Researcher: What surface does the binder cover on this flavin mononucleotide-binding protein?

Modeller: It lies across a helix, the neighbouring strands and a long loop bearing aromatic side chains. All structures and binding effects here come from computation, with none measured.

Researcher: The target sequence is MIRDLNKKECLKMLSENYIGHLAYVYNNSPFVIPITYYYDQKNITVIGYSGEGHKTKALRLNNAIALEVCEIQSINNWQSILIQGTFHELDGATAKYQLHQFSLGVKKLVSKKEDKDLNFINEFSGKVNFEAVPIVYILKIEEITGKIRKPI

The starting binder is NREERKRRIVRRLLRQFEENLRELFAAALRGEVSDERVEANYEGLIMPMIHQLFLSGFDDEEVDEPEREARRLFRRELREYRRERARRRRQ

Structure prediction before any mutation:
């Protein structure tokens, strides 16, 4: 059985996950990469935090995005949502606020689903890639749709 | 004990931030980082530190003092960089 998810089901799935695939366009070609995100229900935004690179260069020219989030158990047992919207980089106090929401939100979800504690991770201690500085960004949701497949 | 653990985390992260700053400005003196990238890399160095503080259980108020210290370290390193750059241009 395959059916469409309604909006409430889509937003619930979005809120319970923290990994998705971000699609963007560069030189008329599609690109898709995995991202870690947090859905902020209060502000109806998706928060991301990642290194500067090809994605950010492309999105500064064309900020249209799609984000796919899926839960796949088997060929006949899965659900997937698609978000269409726009990418926006943040700086200053706004970036710090969103980074706080992202940090707490992802930490809570990872702890709950993976039984992992993100209280202190050693990865800030590595050398910084000066060509790929981290940025905080949001995705504004314009459309959300989804599908579910269940046995029977 | 909790406060002592938080102080150790702050010291470690600020030391790492200072080390990253020195590497940034050394790269800039070698011509590997432009002046525009120097400013962009400050934000890119401060955000990972703030992220780690939040992950470690610090709240908004508790990150303010470490952030201020990081800004002070950046300004100090920037002044030293500008002096050294000027010295190298004169020989």
């Amino acid at each position: 059985m395959i059916r469409d998810l309604n909006k409430k089901e889509c937003l619930k799935m979005l809120s319970e996950n923290y990994i998705g695939h971000l699609a963007y366009v560069y030189n008329n070609s599609p690109f898709v990469i995995p991202i870690t995100y947090y859905y902020d229900q209060k502000n109806i935004t998706v928060i991301g935090y990642s290194g500067e690179g090809h994605k950010t260069k492309a999105l500064r020219l064309n900020n249209a995005i799609a984000l796919e989030v899926c839960e796949i158990q088997s060929i006949n047992n899965w659900q997937s949502i698609l978000i269409q919207g726009t990418f926006h980089e943040l700086d200053g106090a706004t970036a710090k606020y969103q980074l706080h929401q992202f940090s707490l939100g992802v930490k809570k979800l990872v702890s709950k689903k993976e039984d992992k504690d993100l209280n202190f991770i050693n990865e800030f201690s590595g050398k910084v890639n000066f060509e790929a500085v981290p940025i905080v960004y949001i995705l504004k949701i314009e459309e959300i749709t989804g599908k579910i497949r269940k046995p029977i | 004990n909790r406060e002592e653990r938080k102080r150790r985390i702050v010291r470690r992260l600020l030391r790492q931030f200072e080390e990253n700053l020195r590497e940034l400005f050394a790269a800039a003196l070698r011509g590997e980082v432009s002046d525009e990238r120097v400013e962009a890399n400050y934000e890119g160095l401060i955000m990972p530190m703030i992220h780690q503080l939040f992950l470690s259980g610090f709240d908004d108020e508790e990150v303010d003092e470490p952030e201020r210290e990081a800004r002070r370290l950046f300004r100090r390193e920037l002044r030293e960089y500008r002096r050294e750059r000027a010295r190298r241009r004169r020989q």

How do they meet?

Modeller: The binder's first helix follows the target loop past F124, V128 and F130. Its second runs from that loop to the target helix around L99 and S103, and its third reaches the target's K96 and H100. This design is the reference until a better candidate replaces it.

Researcher: What does the mutation L13->W do in the binder's first helix?

Modeller: The predicted effect is negative. L13 rests against the target's F124, whereas tryptophan finds no lasting partner. Farther away, binder R37 loses its backbone hydrogen bond to target F130, and binder N41 leaves target V133. The large ring may unsettle the fit along the loop.

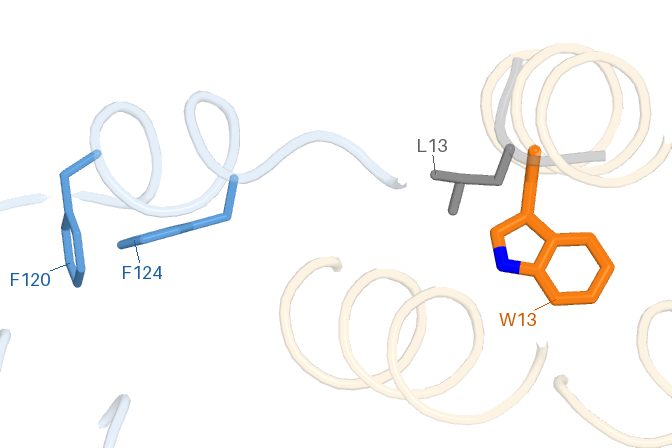
L13->W near target F120 and F124, with the old side chain gray, the new one orange and target residues blue. Each close-up shows one of several predicted models, with close polar atoms joined by dashes; only those that persist from model to model count as bonds in the text.

Researcher: And A27->F, farther along that helix?

Modeller: Predicted binding is about the same. Both side chains touch the target's F130, and binder I9 gains contact with target I121. There seems to be room for a ring but little reward, so alanine stays.

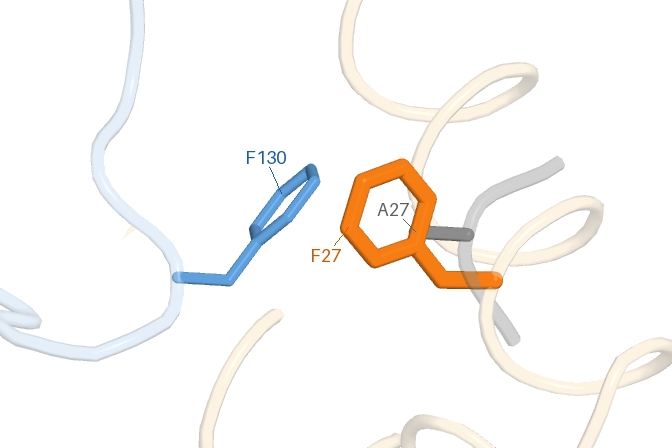
A27->F beside target F130.

Researcher: What about M47->L in the second helix?

Modeller: This is predicted to improve binding, and it becomes the reference. Methionine contacts the target's L99; leucine keeps that contact and adds V136 on a strand. Its branched, nonpolar shape probably fits better between helix and strand.

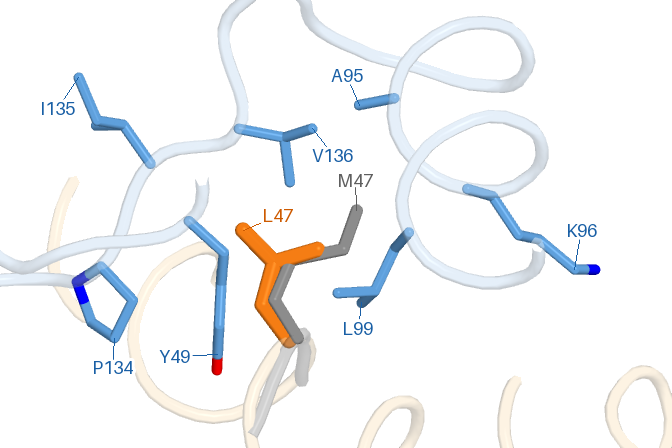
M47->L among target Y49, A95, L99, P134 and V136.

Researcher: How does R12->D fare in the first helix?

Modeller: The model sees no real change. In the reference, R12 lies against the target's F120, and the short, acidic aspartate gives up that contact. It apparently contributes little, and the mutation is not kept.

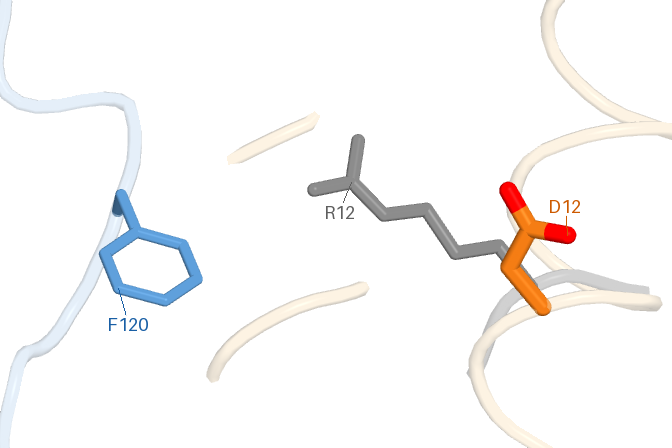
R12->D near target F120.

Researcher: What happens with R37->I in the second helix?

Modeller: The predicted effect is neutral. Arginine forms a salt bridge with the target's E52 and a hydrogen bond to the F130 backbone. Isoleucine instead nestles against F130 and E131, while binder I9 and R12 pick up target I121. The new packing may offset the lost polar bonds. The reference stands.

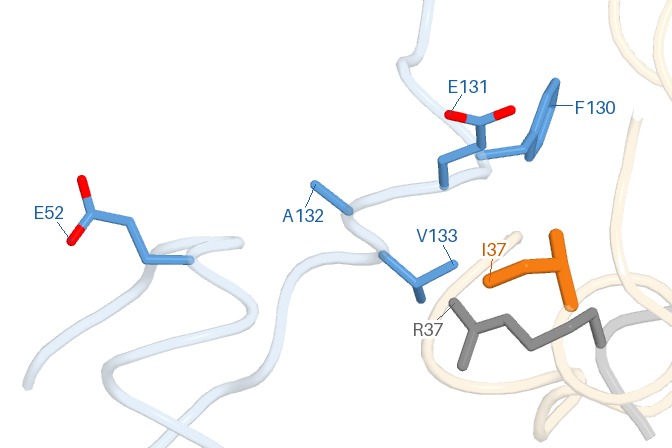
R37->I near target E52, F130 and E131.

Researcher: And Q52->F, in the same helix?

Modeller: That candidate is less likely to bind, by the model. Glutamine touches the target's F120, while phenylalanine meets I121 and F124. Meanwhile binder A27 loses target F130, and binder N41 loses both its F130 hydrogen bond and its V133 contact. The ring may gain its place at the expense of the fit farther along the loop.

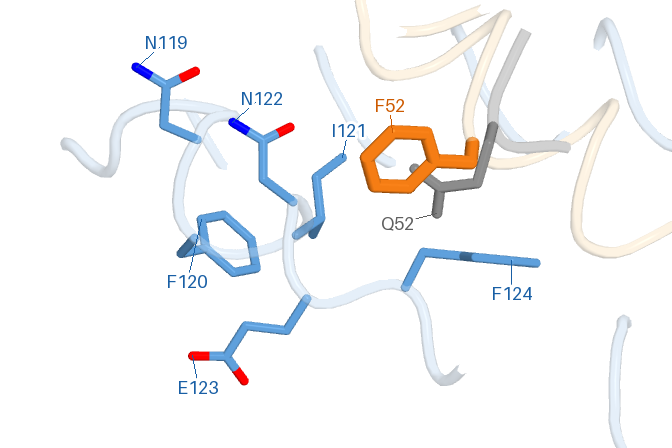
Q52->F beside target F120, I121 and F124.

Researcher: What does R12->A do?

Modeller: It leaves predicted binding essentially level and is not adopted. Like aspartate, alanine loses the target's F120. Binder A27 and N41 also slip from target F130 and V133, respectively. Both replacements suggest that the arginine is dispensable.

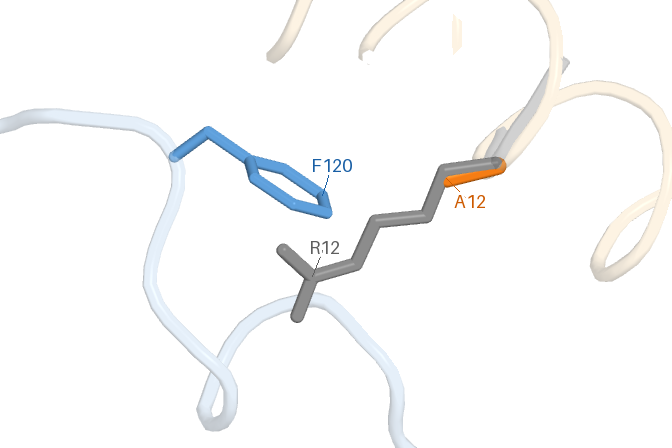
R12->A near target F120.

Researcher: What about P48->R in the second helix?

Modeller: The predicted effect is positive, so it joins L47 in the reference. Proline touches the target's P134. Arginine instead lies along V128 and hydrogen-bonds to the G126 backbone, although binder R37 loses its bond to F130. A long hydrogen-bond donor plausibly suits the loop's exposed backbone. Removing proline may also help the helix, but this candidate cannot separate those effects.

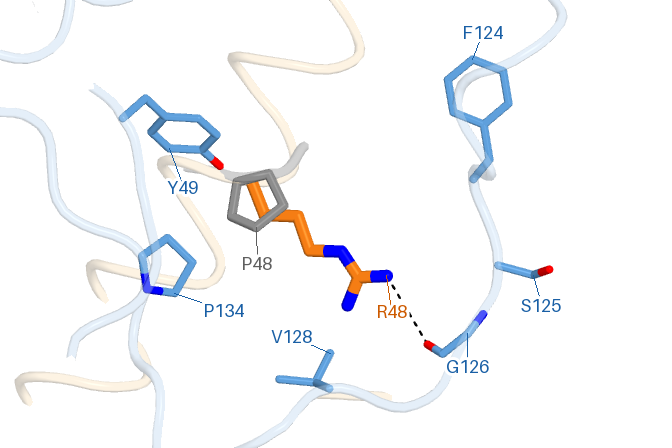
P48->R near target G126, V128 and P134.

Researcher: How does N41->L compare, earlier in that helix?

Modeller: It is predicted to impair binding. Leucine still touches the target's F130 and V133, but its side chain cannot make asparagine's hydrogen bond to the F130 backbone. Binder V33 also loses F130. Binder R37 regains its bond there, which apparently does not compensate, so N41 stays.

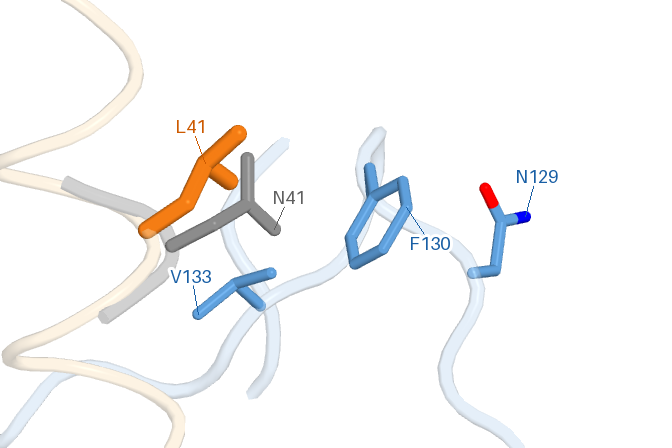
N41->L beside target N129, F130 and V133.

Researcher: And E36->S, also in the second helix?

Modeller: The prediction hardly moves. Neither glutamate nor serine holds any contact with the target, which probably explains the indifference. The reference is unchanged.

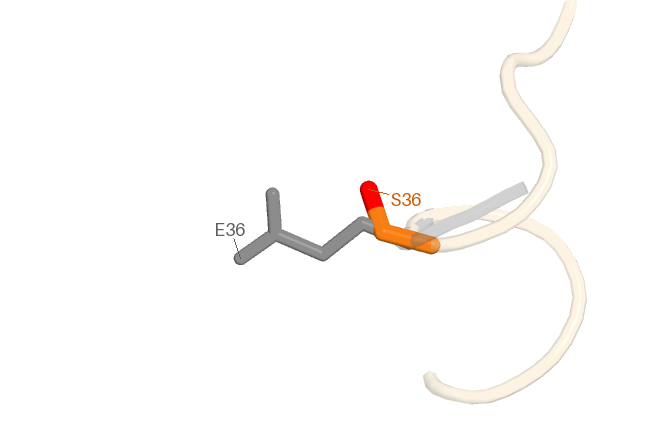
E36->S, with no target residue close enough to be drawn.

Researcher: What about E3->A, near the binder's N-terminus?

Modeller: This is about as likely to bind as the reference, by the model, and is not retained. Neither residue engages the target. Binder R48 gains packing and a backbone hydrogen bond with target F124, but the contacts do not explain that distant shift.

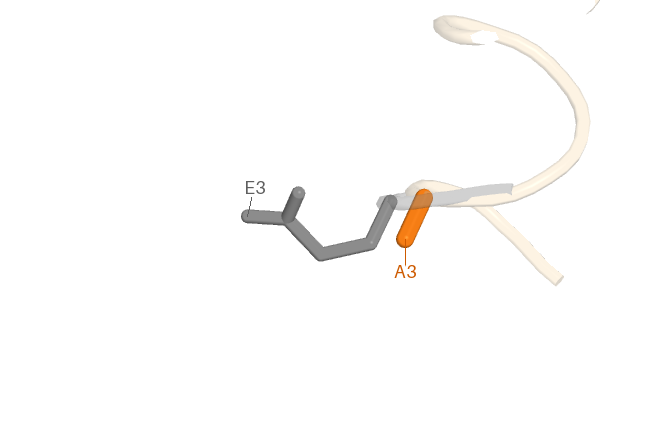
E3->A, with no target residue near enough to show.

Researcher: What does I50->F do in the second helix?

Modeller: The candidate is more likely to bind, by the model, and becomes the reference, carrying L47 and R48 along. Isoleucine touches the target's K96 and L99, while phenylalanine keeps only K96. Binder R48 also gains a hydrogen bond to the target's F124 backbone. The flat ring may sit well on lysine's hydrocarbon stem. The R48 bond is an uncertain explanation, since it also appears with E3->A without benefit.

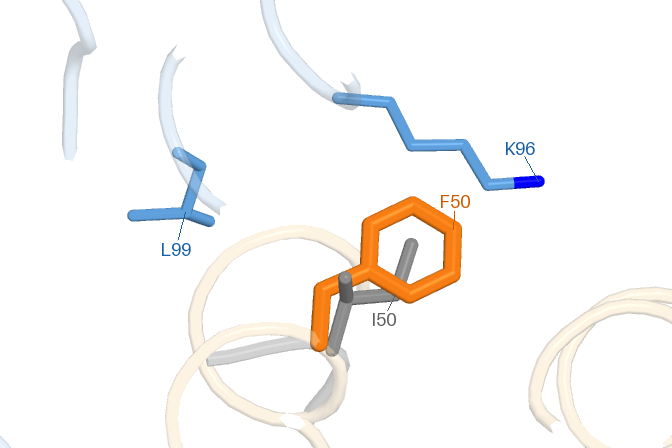
I50->F beside target K96 and L99.

Researcher: And D64->S in the third helix?

Modeller: Little changes in predicted binding. Aspartate forms a salt bridge with the target's K96, which serine only grazes. Binder E67 also pairs with that lysine and may be enough. D64 stays.

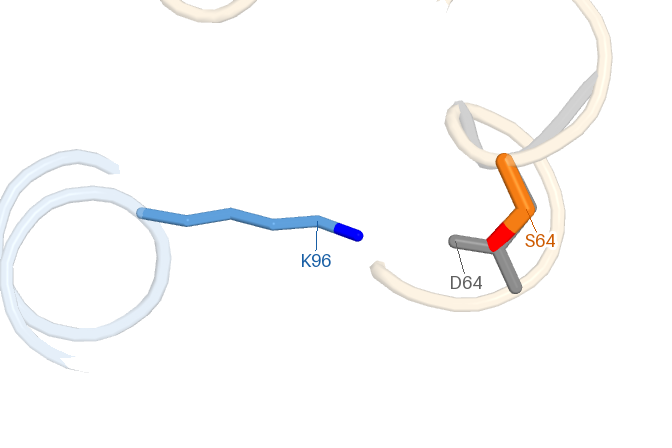
D64->S near target K96.

Researcher: How does A27->L fare?

Modeller: Its predicted effect is negligible, so the reference stands. Leucine touches the target's F130 just as alanine does, while binder V33 loses F130 and binder R48 loses target S125. As with phenylalanine, extra bulk seems to buy nothing.

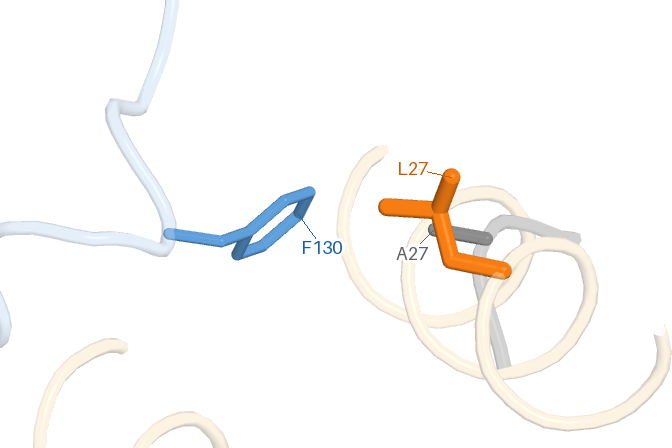
A27->L beside target F130.

Researcher: What about F54->V in the second helix?

Modeller: The model predicts impaired binding, so F54 stays. Phenylalanine covers the target's L99 and H100, whereas valine touches H100, S103 and L104. Binder F50 picks up L99 and H100, and binder R37 regains its F130 bond. However, binder R48 loses target S125, D60 loses its packing against H100, and D64 loses its K96 salt bridge. The large ring probably helps seat the binder on the target helix.

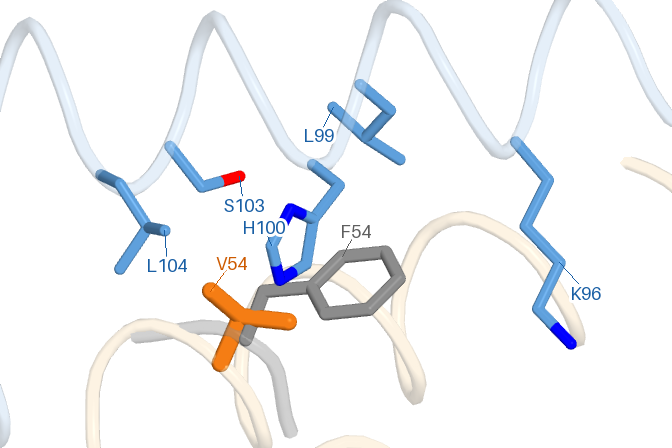
F54->V among target L99, H100, S103 and L104.

Researcher: And L47->Q?

Modeller: The predicted effect is strongly negative, and leucine is retained. It sits against the target's L99 and V136, while glutamine only brushes these and neighbours such as Y49, A95 and P134. Binder R37 regains its F130 bond, to little avail. A polar amide is probably ill suited to this largely nonpolar pocket, where methionine serves and leucine does better.

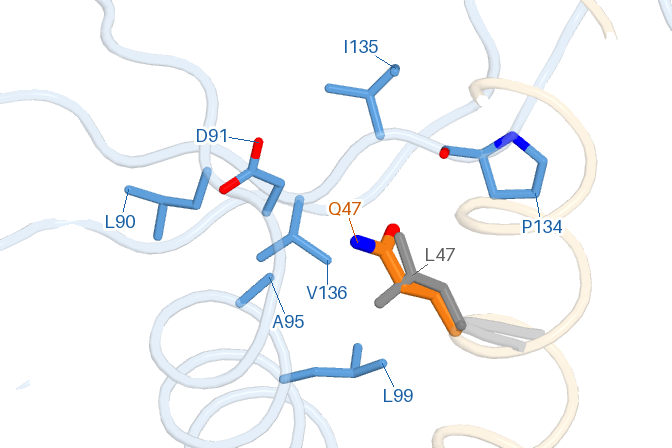
L47->Q among target A95, L99, P134 and V136.

Researcher: Which design is best overall?

Modeller: The one carrying M47->L/P48->R/I50->F. It is far more likely to bind than the starting design, by the model, and its interface is predicted with confidence.

Its sequence is NREERKRRIVRRLLRQFEENLRELFAAALRGEVSDERVEANYEGLILRMFHQLFLSGFDDEEVDEPEREARRLFRRELREYRRERARRRRQ

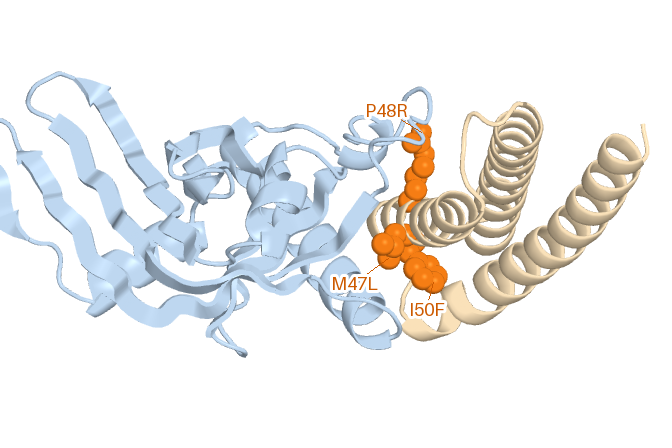
The whole final complex, with the target pale blue, the binder pale orange and the side chains that differ from the start as orange spheres.

Researcher: What does this target want from a binder?

Modeller: The predictions favor an interface carried by the binder's second helix. Against the target helix and strands, they favor leucine at 47 between L99 and V136, and aromatic rings at 50 against K96 and at 54 over L99 and H100. The target loop suits hydrogen-bond donors: N41 for the F130 backbone, and R48 for the F124 and G126 backbone. Binder H51 and L55 also make contacts around target S103 and K107, though no candidate tests them.

Binder positions 3, 12, 27, 36, 37 and 64 tolerate the replacements tried, even where a salt bridge is lost. The predictions argue against bulky rings at 13 or 52, a nonpolar residue at 41, a small one at 54 and, above all, a polar side chain at 47.